Target: a GAT domain-containing protein from Bacillota.

Target sequence: MADYNDSKNSKDKPRWMQEPSLRNIPEEKLDFLQKMVFESNNLSQKELMPFLMALAQRSRAANITFTQEEMTAIIEAIKKYSTPEELMKMNQIMKLMQRRK

Starting binder sequence: QSVSPNIQIFVTAAAEQFLRQPGVSREEIEEFREALLELLRDLMRDYDDDEIEELVDEIIEILAS

Predicted starting complex, target first:
């Protein structure tokens, strides 16, 4: 018993956030991502610009940074649950992150 | 149409990680800026290019400082 596998968290979390590869990410960073996912749900194109600005300001204020290892895990998890169309849109940014000098 | 949450979270996480790294060069920031502009122009068709450029420049200023 003593198993605390809480299924109610899966309702508020996207499937990619439940990937085992994200297990080593500190909970406060995962809470930040979960909050962003919740707030981004059902956004229209007109809502995206103010949302991104607010997220950038909040990320800076919260001092949330992801290590290279954490970012790799997040990106791989997102890719696993993304459509081919979504992956194509992310492709240029992914290439830049791989090319780092 | 709604914007994909995966793309939104990816953009936010990627910008945070890429732009806040110590030693990121001006060339790398400019390349990231161009990639983000291209993505956001596709996602935010109701905004014209000047509005999108202002958003991107503000995000970069916040995160790269």
């Amino acid at each position: 018993m003593a198993d605390y596998n809480d299924s109610k968290n899966s309702k508020d979390k996207p499937r990619w956030m439940q990937e085992p590869s994200l297990r080593n990410i500190p909970e406060e960073k995962l809470d930040f991502l979960q909050k962003m996912v919740f707030e981004s749900n059902n956004l229209s194109q007109k809502e995206l610009m103010p949302f991104l600005m607010a997220l950038a300001q909040r990320s800076r204020a919260a001092n949330i940074t992801f290590t290279q290892e954490e970012m790799t895990a997040i990106i791989e998890a997102i890719k696993k649950y993304s459509t081919p169309e979504e992956l194509m849109k992310m492709n240029q940014i992914m290439k830049l992150m791989q090319r780092r000098k | 149409q709604s914007v994909s949450p995966n793309i939104q979270i990816f953009v936010t996480a990627a910008a945070e990680q890429f732009l806040r790294q110590p030693g990121v060069s001006r060339e790398e920031i400019e390349e990231f800026r161009e990639a983000l502009l291209e993505l956001l122009r596709d996602l935010m068709r109701d905004y014209d290019d000047d509005e999108i450029e202002e958003l991107v420049d503000e995000i970069i200023e916040i995160l790269a400082s």

All structures and changes in binding described here are predictions, not measurements.

## Variant 1

Once Asn6Ala, Asp42Thr and Met44Phe are made in the binder, the predicted interaction with the target is strengthened. In helix 1, Asn6 hydrogen-bonds to target Trp16, Ser82 and the Tyr81 backbone, whereas Ala6 simply rests against Trp16 and Ile78, a nonpolar patch that may suit a methyl group. In helix 2, position 42 trades a salt bridge with target Lys89 for a hydrogen bond to Glu85. Loop residue 44 loses its contacts with target Leu48 and Met49. No single mutation can be credited, and all three enter the running best.

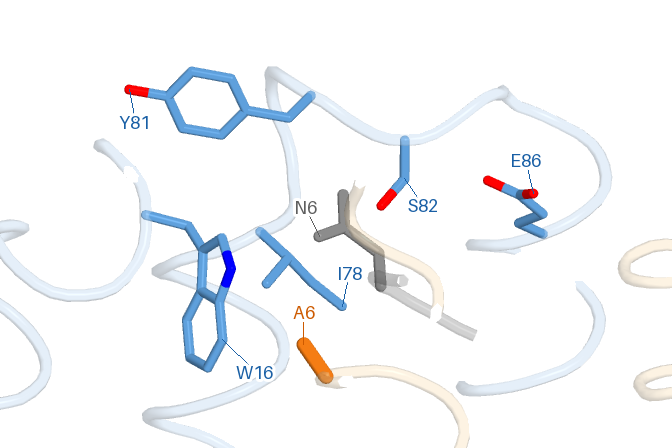
Asn6Ala beside target Trp16, Ile78, Tyr81 and Ser82, with the old side chain gray, the new one orange and target residues blue. Each close-up shows one of several predicted models, with close polar atoms joined by dashes; the discussion ignores those that don't recur across predictions.

## Variant 2

After Val3Met, the binder is predicted to bind tighter. Val3, early in helix 1, touches target Ile78 and Tyr81. Methionine keeps both and also reaches Trp16, so its longer, flexible side chain probably covers this aromatic patch more fully. Met3 is carried forward.

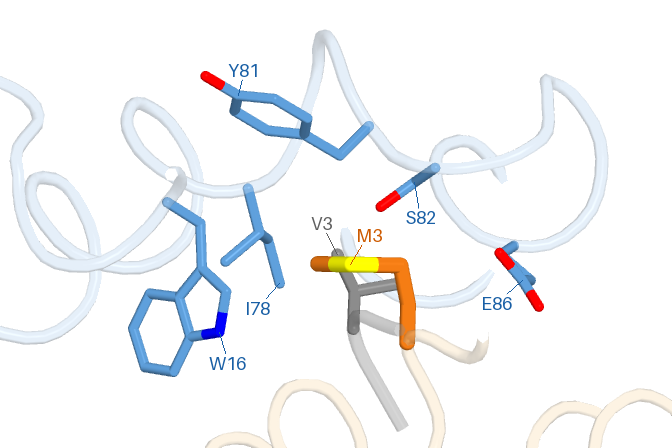
Val3Met with target Trp16, Ile78 and Tyr81.

## Variant 3

With Phe10Trp, Ala13Leu and Ser65Gln, predicted target engagement improves on the running best. Phe10 sits among target Met71, Ile75, Met90, Ile93 and Met94. Tryptophan retains these, adds Ile74 and hydrogen-bonds to the Met71 backbone, which phenylalanine's ring cannot do. One turn along, position 13 keeps target Phe66 and exchanges Met71 for Leu55. Terminal residue 65 only grazes target Arg60 in either form. Fuller hydrophobic packing along helix 1 is a plausible explanation, and all three mutations stay.

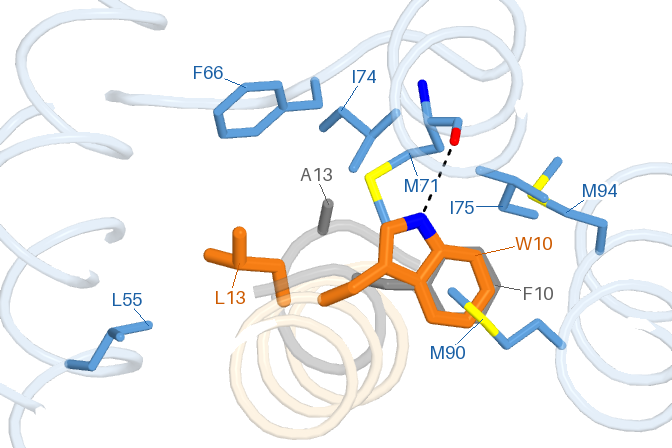
Phe10Trp and Ala13Leu among target Leu55, Phe66, Met71, Ile74, Ile75, Met90 and Met94.

## Variant 4

Once Gln17Met, Glu28Tyr, Glu31Asp and Phe32Trp are made, the modelled interaction is severely undermined. The binder adopts a different pose. Position 17 gives up a hydrogen bond to the target's Phe66 backbone and lands by Ser40, Leu48, Phe51 and Leu52. In helix 2, positions 28 and 31 lose salt bridges to target Arg100 and Arg99, and position 32 leaves Ile93 and Leu96. Lost charge pairing and an oversized ring could both unseat this helix. The running best is unchanged.

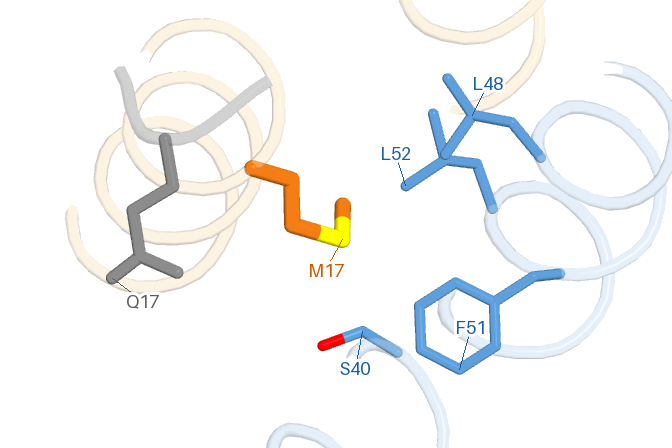
Gln17Met with target Ser40, Leu48, Phe51 and Leu52, the old binder overlaid on the new pose.

## Variant 5

After Asp46Glu, the binder is expected to bind about as before. Asp46, in the loop after helix 2, has no consistent target partner, and the longer glutamate only brushes target Gln45. Keeping the same charge at the interface's edge seems to matter little. The mutation is not adopted here.

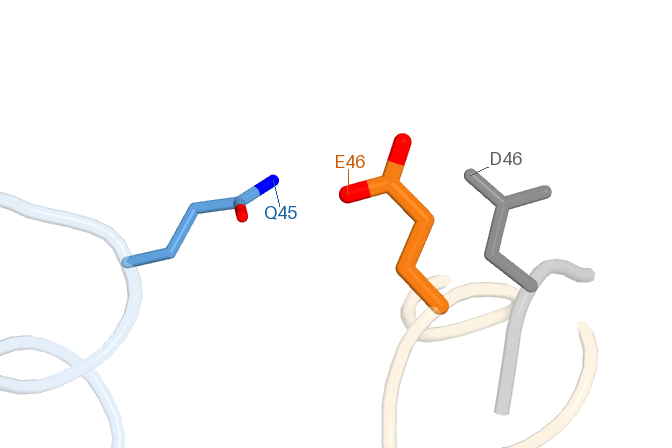
Asp46Glu near target Gln45.

## Variant 6

With Arg20Lys, Arg45Gln and Leu63Val, predicted engagement falls below the running best. Arg20 lies against target Arg60 despite their like charges, and lysine, still positive, makes only glancing contact. Gln45 in the binder's loop cannot keep arginine's salt bridge to target Glu85. In helix 3, the shorter Val63 loses leucine's contact with target Met53. These losses may add up, and none of the mutations is kept.

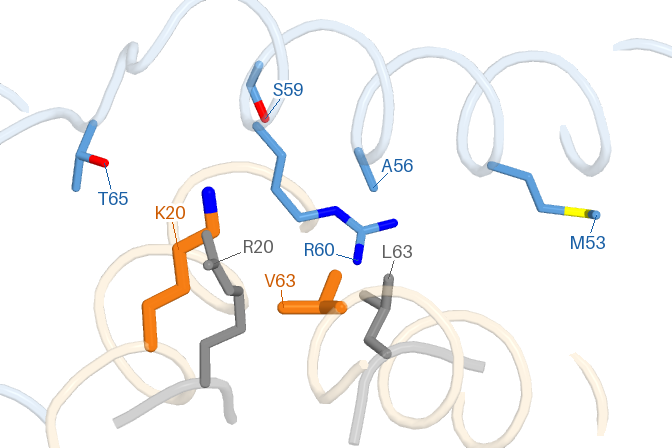
Arg20Lys and Leu63Val near target Met53, Ala56, Arg60 and Thr65.

## Variant 7

Once Ser2Pro, Gln8Asn, Thr12Val and Asp46Glu are made, the interaction is predicted to strengthen. Thr12 touches target Leu52, while Val12 also meets Leu55 and Ala56. Replacing a hydroxyl with a methyl suits this nonpolar stretch and may explain the gain, although it is not tested alone. Asn8 retains glutamine's contacts with target Leu48 and Leu52, and positions 2 and 46 have no lasting partner before or after. All four mutations join the running best.

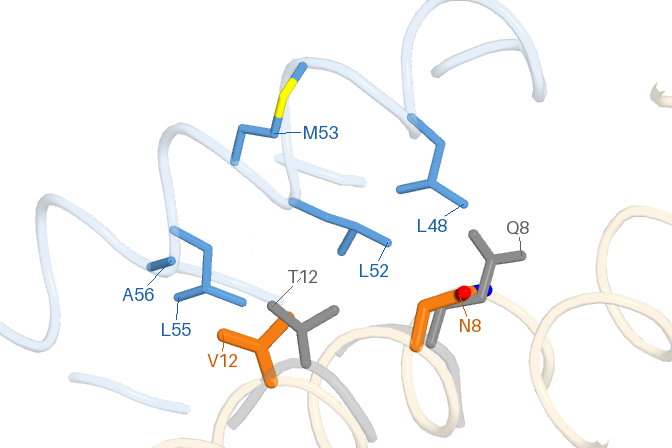
Thr12Val and Gln8Asn against target Leu48, Leu52, Leu55 and Ala56.

## Variant 8

After Trp10Phe, Glu16Leu, Phe44Asn and Gln65Ser, the binder is predicted to bind much more loosely. Phe10 loses the hydrogen bond to target Met71 and the contacts with Ile74 and Met94. Leu16 touches target Leu55 in place of glutamate's hydrogen bond to Thr65. Phe44, which by now nestles against target Gln45, Leu48, Met49 and Leu52, gives way to an asparagine that holds none of them. Residue 65 loses its backbone hydrogen bond to target Arg60. The pose shifts and binder Met3 leaves its patch, suggesting that several anchors weaken together. The running best stands.

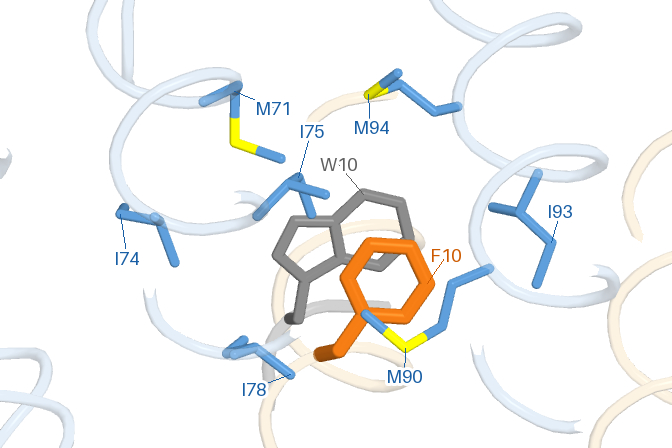
Trp10Phe among target Met71, Ile74, Ile75, Met90, Ile93 and Met94.

## Variant 9

With Ala6Phe, Phe18Val, Glu31Tyr and Phe44Val, predicted engagement drops sharply. The binder cannot be placed reliably, so only the old contacts offer clues. Ala6 sits against target Trp16, where a phenyl ring may not fit. Valine would offer less surface than Phe18 does to target Leu96 and Met97, or Phe44 to Leu48 and Met49. Glu31 also borders target Leu96. The variant is set aside.

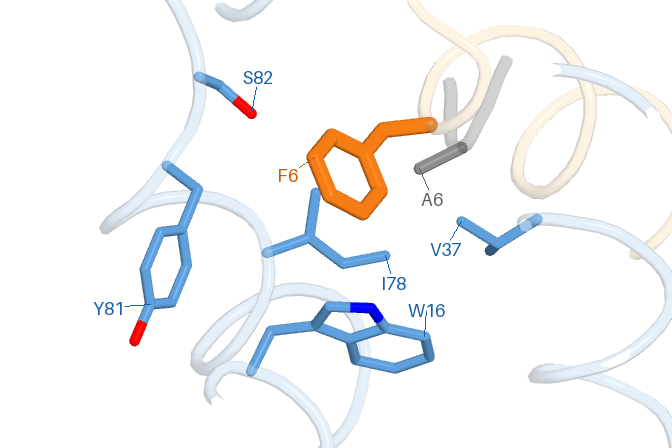
Ala6Phe with target Trp16, Val37, Ile78 and Tyr81.

## Variant 10

Once Arg20Phe, Phe44Gln and Tyr47Pro are made, the predicted interaction is greatly weakened. No dependable binding arrangement emerges. In the running best, Phe44 and Tyr47 cover the region around target Gln45 and Met49, and Tyr47 hydrogen-bonds to the Lys46 backbone. Removing both rings, with proline also constraining the loop, may outweigh any benefit of taking binder Arg20's charge away from target Arg60. Nothing is carried forward.

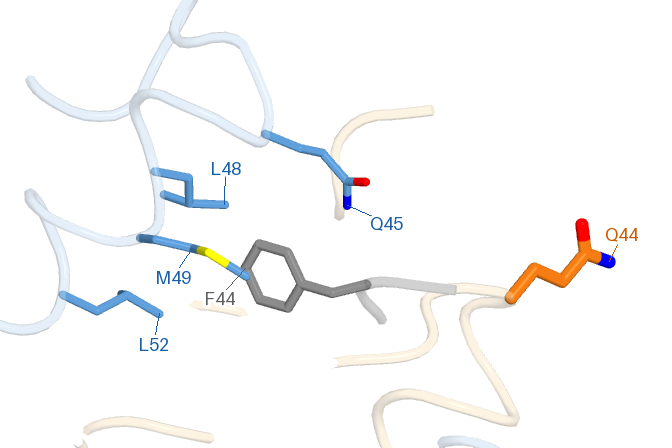
Phe44Gln with target Gln45, Leu48, Met49 and Leu52, the variant overlaid on the earlier design's pose.

## Variant 11

After Gln1Met, Thr42Glu and Ile59Phe, the binder is expected to bind far more weakly. Thr42 hydrogen-bonds to both Glu85 and Lys89 of the target. Glutamate forms a salt bridge with the lysine but brings its negative charge close to Glu85, which may be costly. In helix 3, Ile59 skims target Leu52 and Ala56, whereas the bulkier Phe59 leans on Met53. Binder Glu16 switches from target Thr65 to Arg60, and position 1 stays free of steady contact. The running best is retained.

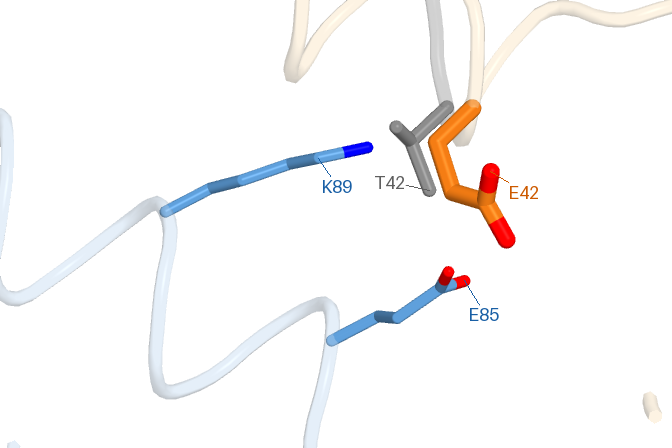
Thr42Glu beside target Glu85 and Lys89.

## Variant 12

With Pro5Arg, Asn8Ala, Arg41Lys and Glu54Arg, predicted engagement rises above the running best. Pro5 hardly reaches target Ser40. Arginine lies along Ser40 and Leu48 and hydrogen-bonds to the backbone of Ser40 and Leu43, where a target helix ends and carbonyls can accept its hydrogens. Ala8 keeps target Leu52 but releases Leu48, perhaps making room for Arg5. Positions 41 and 54 have no steady target contact in either form. Arg5 offers the clearest explanation, though it is not isolated, and all four mutations are adopted.

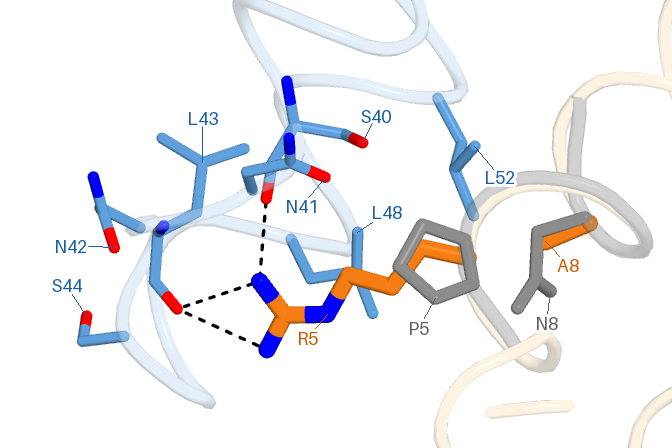
Pro5Arg and Asn8Ala near target Ser40, Leu43, Leu48 and Leu52.

## Variant 13

Once Trp10Lys, Arg20Gln and Glu28Gln are made, the computed interaction is badly undermined. The binder's position becomes uncertain. Lysine would put a charge into the methionine- and isoleucine-lined target pocket that Trp10 fills, a plausible main cause. The variant also replaces Arg20, which hydrogen-bonds to target Thr65, and removes the charge that pairs Glu28 with target Arg99. It is discarded.

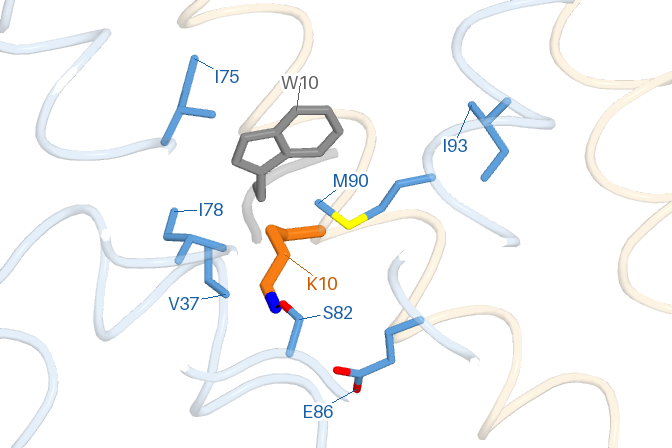
Trp10Lys with target Ile75, Ile78, Met90 and Ile93.

## Variant 14

After Ala35Thr, Phe44Tyr and Glu46Arg, the binder is predicted to bind more loosely. Thr35 presses on target Gln92, Ile93 and Leu96, which alanine only skims. Its helix 2 neighbors Phe32 and Leu39 lose target Met97 and Met90, respectively, so the branched side chain may wedge the helix outward. Tyr44 keeps phenylalanine's contact with target Leu48, while Arg46 makes less contact with target Gln45 than glutamate does. The running best stays as it is.

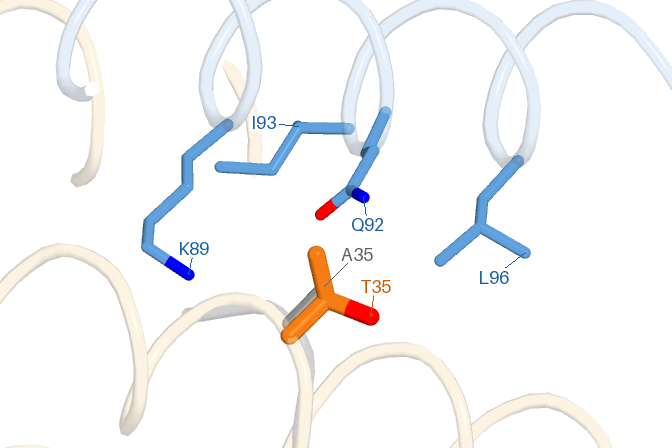
Ala35Thr facing target Gln92, Ile93 and Leu96.

## Variant 15

With Gln17Met, Glu28Gln, Glu31Ser and Glu46Pro, predicted engagement is reduced. Met17 keeps target Thr65 and Met97 and adds Thr67 and Gln68, though these polar neighbors may offer methionine little. Gln28 touches target Arg100 but forfeits the salt bridge to Arg99. Ser31 still meets target Leu96, and Pro46 loses target Gln45. Removing acidic side chains near the target's basic tail may contribute to the decline. These mutations are dropped.

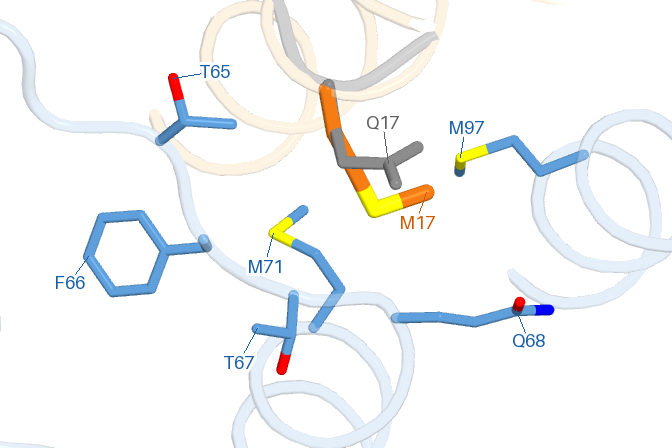
Gln17Met with target Thr65, Thr67, Gln68 and Met97.

## Variant 16

Once Arg5Glu, Ala8Asn, Glu28Leu and Glu46Asp are made, the predicted interaction is weakened. Glu5 still touches target Ser40 but cannot donate arginine's hydrogen bonds to the backbone, and it loses Leu48, which Asn8 regains. Leu28 lacks the salt bridge to target Arg99, and Asp46 loses target Gln45. Since Asn8 and Asp46 both occur in earlier running bests, positions 5 and 28 seem the likelier causes. The running best is unchanged.

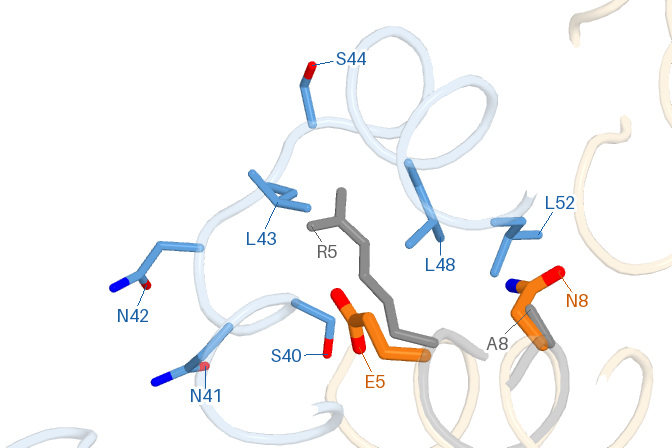
Arg5Glu and Ala8Asn near target Ser40, Leu43, Leu48 and Leu52.

## The resulting design

Variant 12 is the overall best, combining the mutations retained from variants 1, 2, 3, 7 and 12. It is predicted to bind far better than the starting design, with a confidently modelled interface.

Final binder sequence: QPMSRAIAIWVVLAAEQFLRQPGVSREEIEEFREALLELLKTLFREYDDDEIERLVDEIIEILAQ

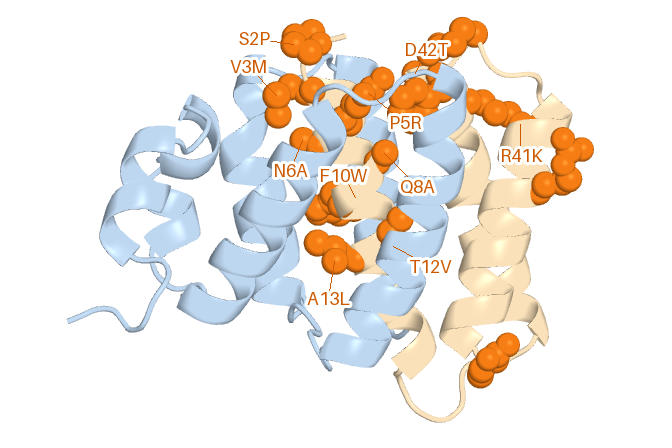
The final complex, with the target pale blue, the binder pale orange and side chains that differ from the start as orange spheres.

## What the target wants

The predictions favor a largely hydrophobic face on binder helix 1. Trp10 fills the pocket formed by target Met71, Ile74, Ile75, Met90, Ile93 and Met94 while donating a hydrogen bond to its backbone. Met3 and the small Ala6 suit the patch at target Trp16, Val12 meets target Leu52, Leu55 and Ala56, and Leu13 meets target Phe66 and Met71. Of these, only Met3 is shown to help on its own.

Around this core, the favored binder keeps Phe18 and Phe32 against target Leu96 and Met97, and Phe44 and Tyr47 by target Leu48 and Met49. Its polar contacts match their surroundings: Arg5 donates to the target backbone at Ser40 and Leu43, Glu28 pairs with target Arg99, and neutral Thr42 sits beside target Glu85 and Lys89.

The predictions argue against a charge or smaller ring at binder position 10, extra bulk at 6, 32 or 35, glutamate at 5 or 42, loss of the acid at 28, and removal of the rings at 18, 44 or 47. These cautions are tentative, since each comes from variants carrying several mutations.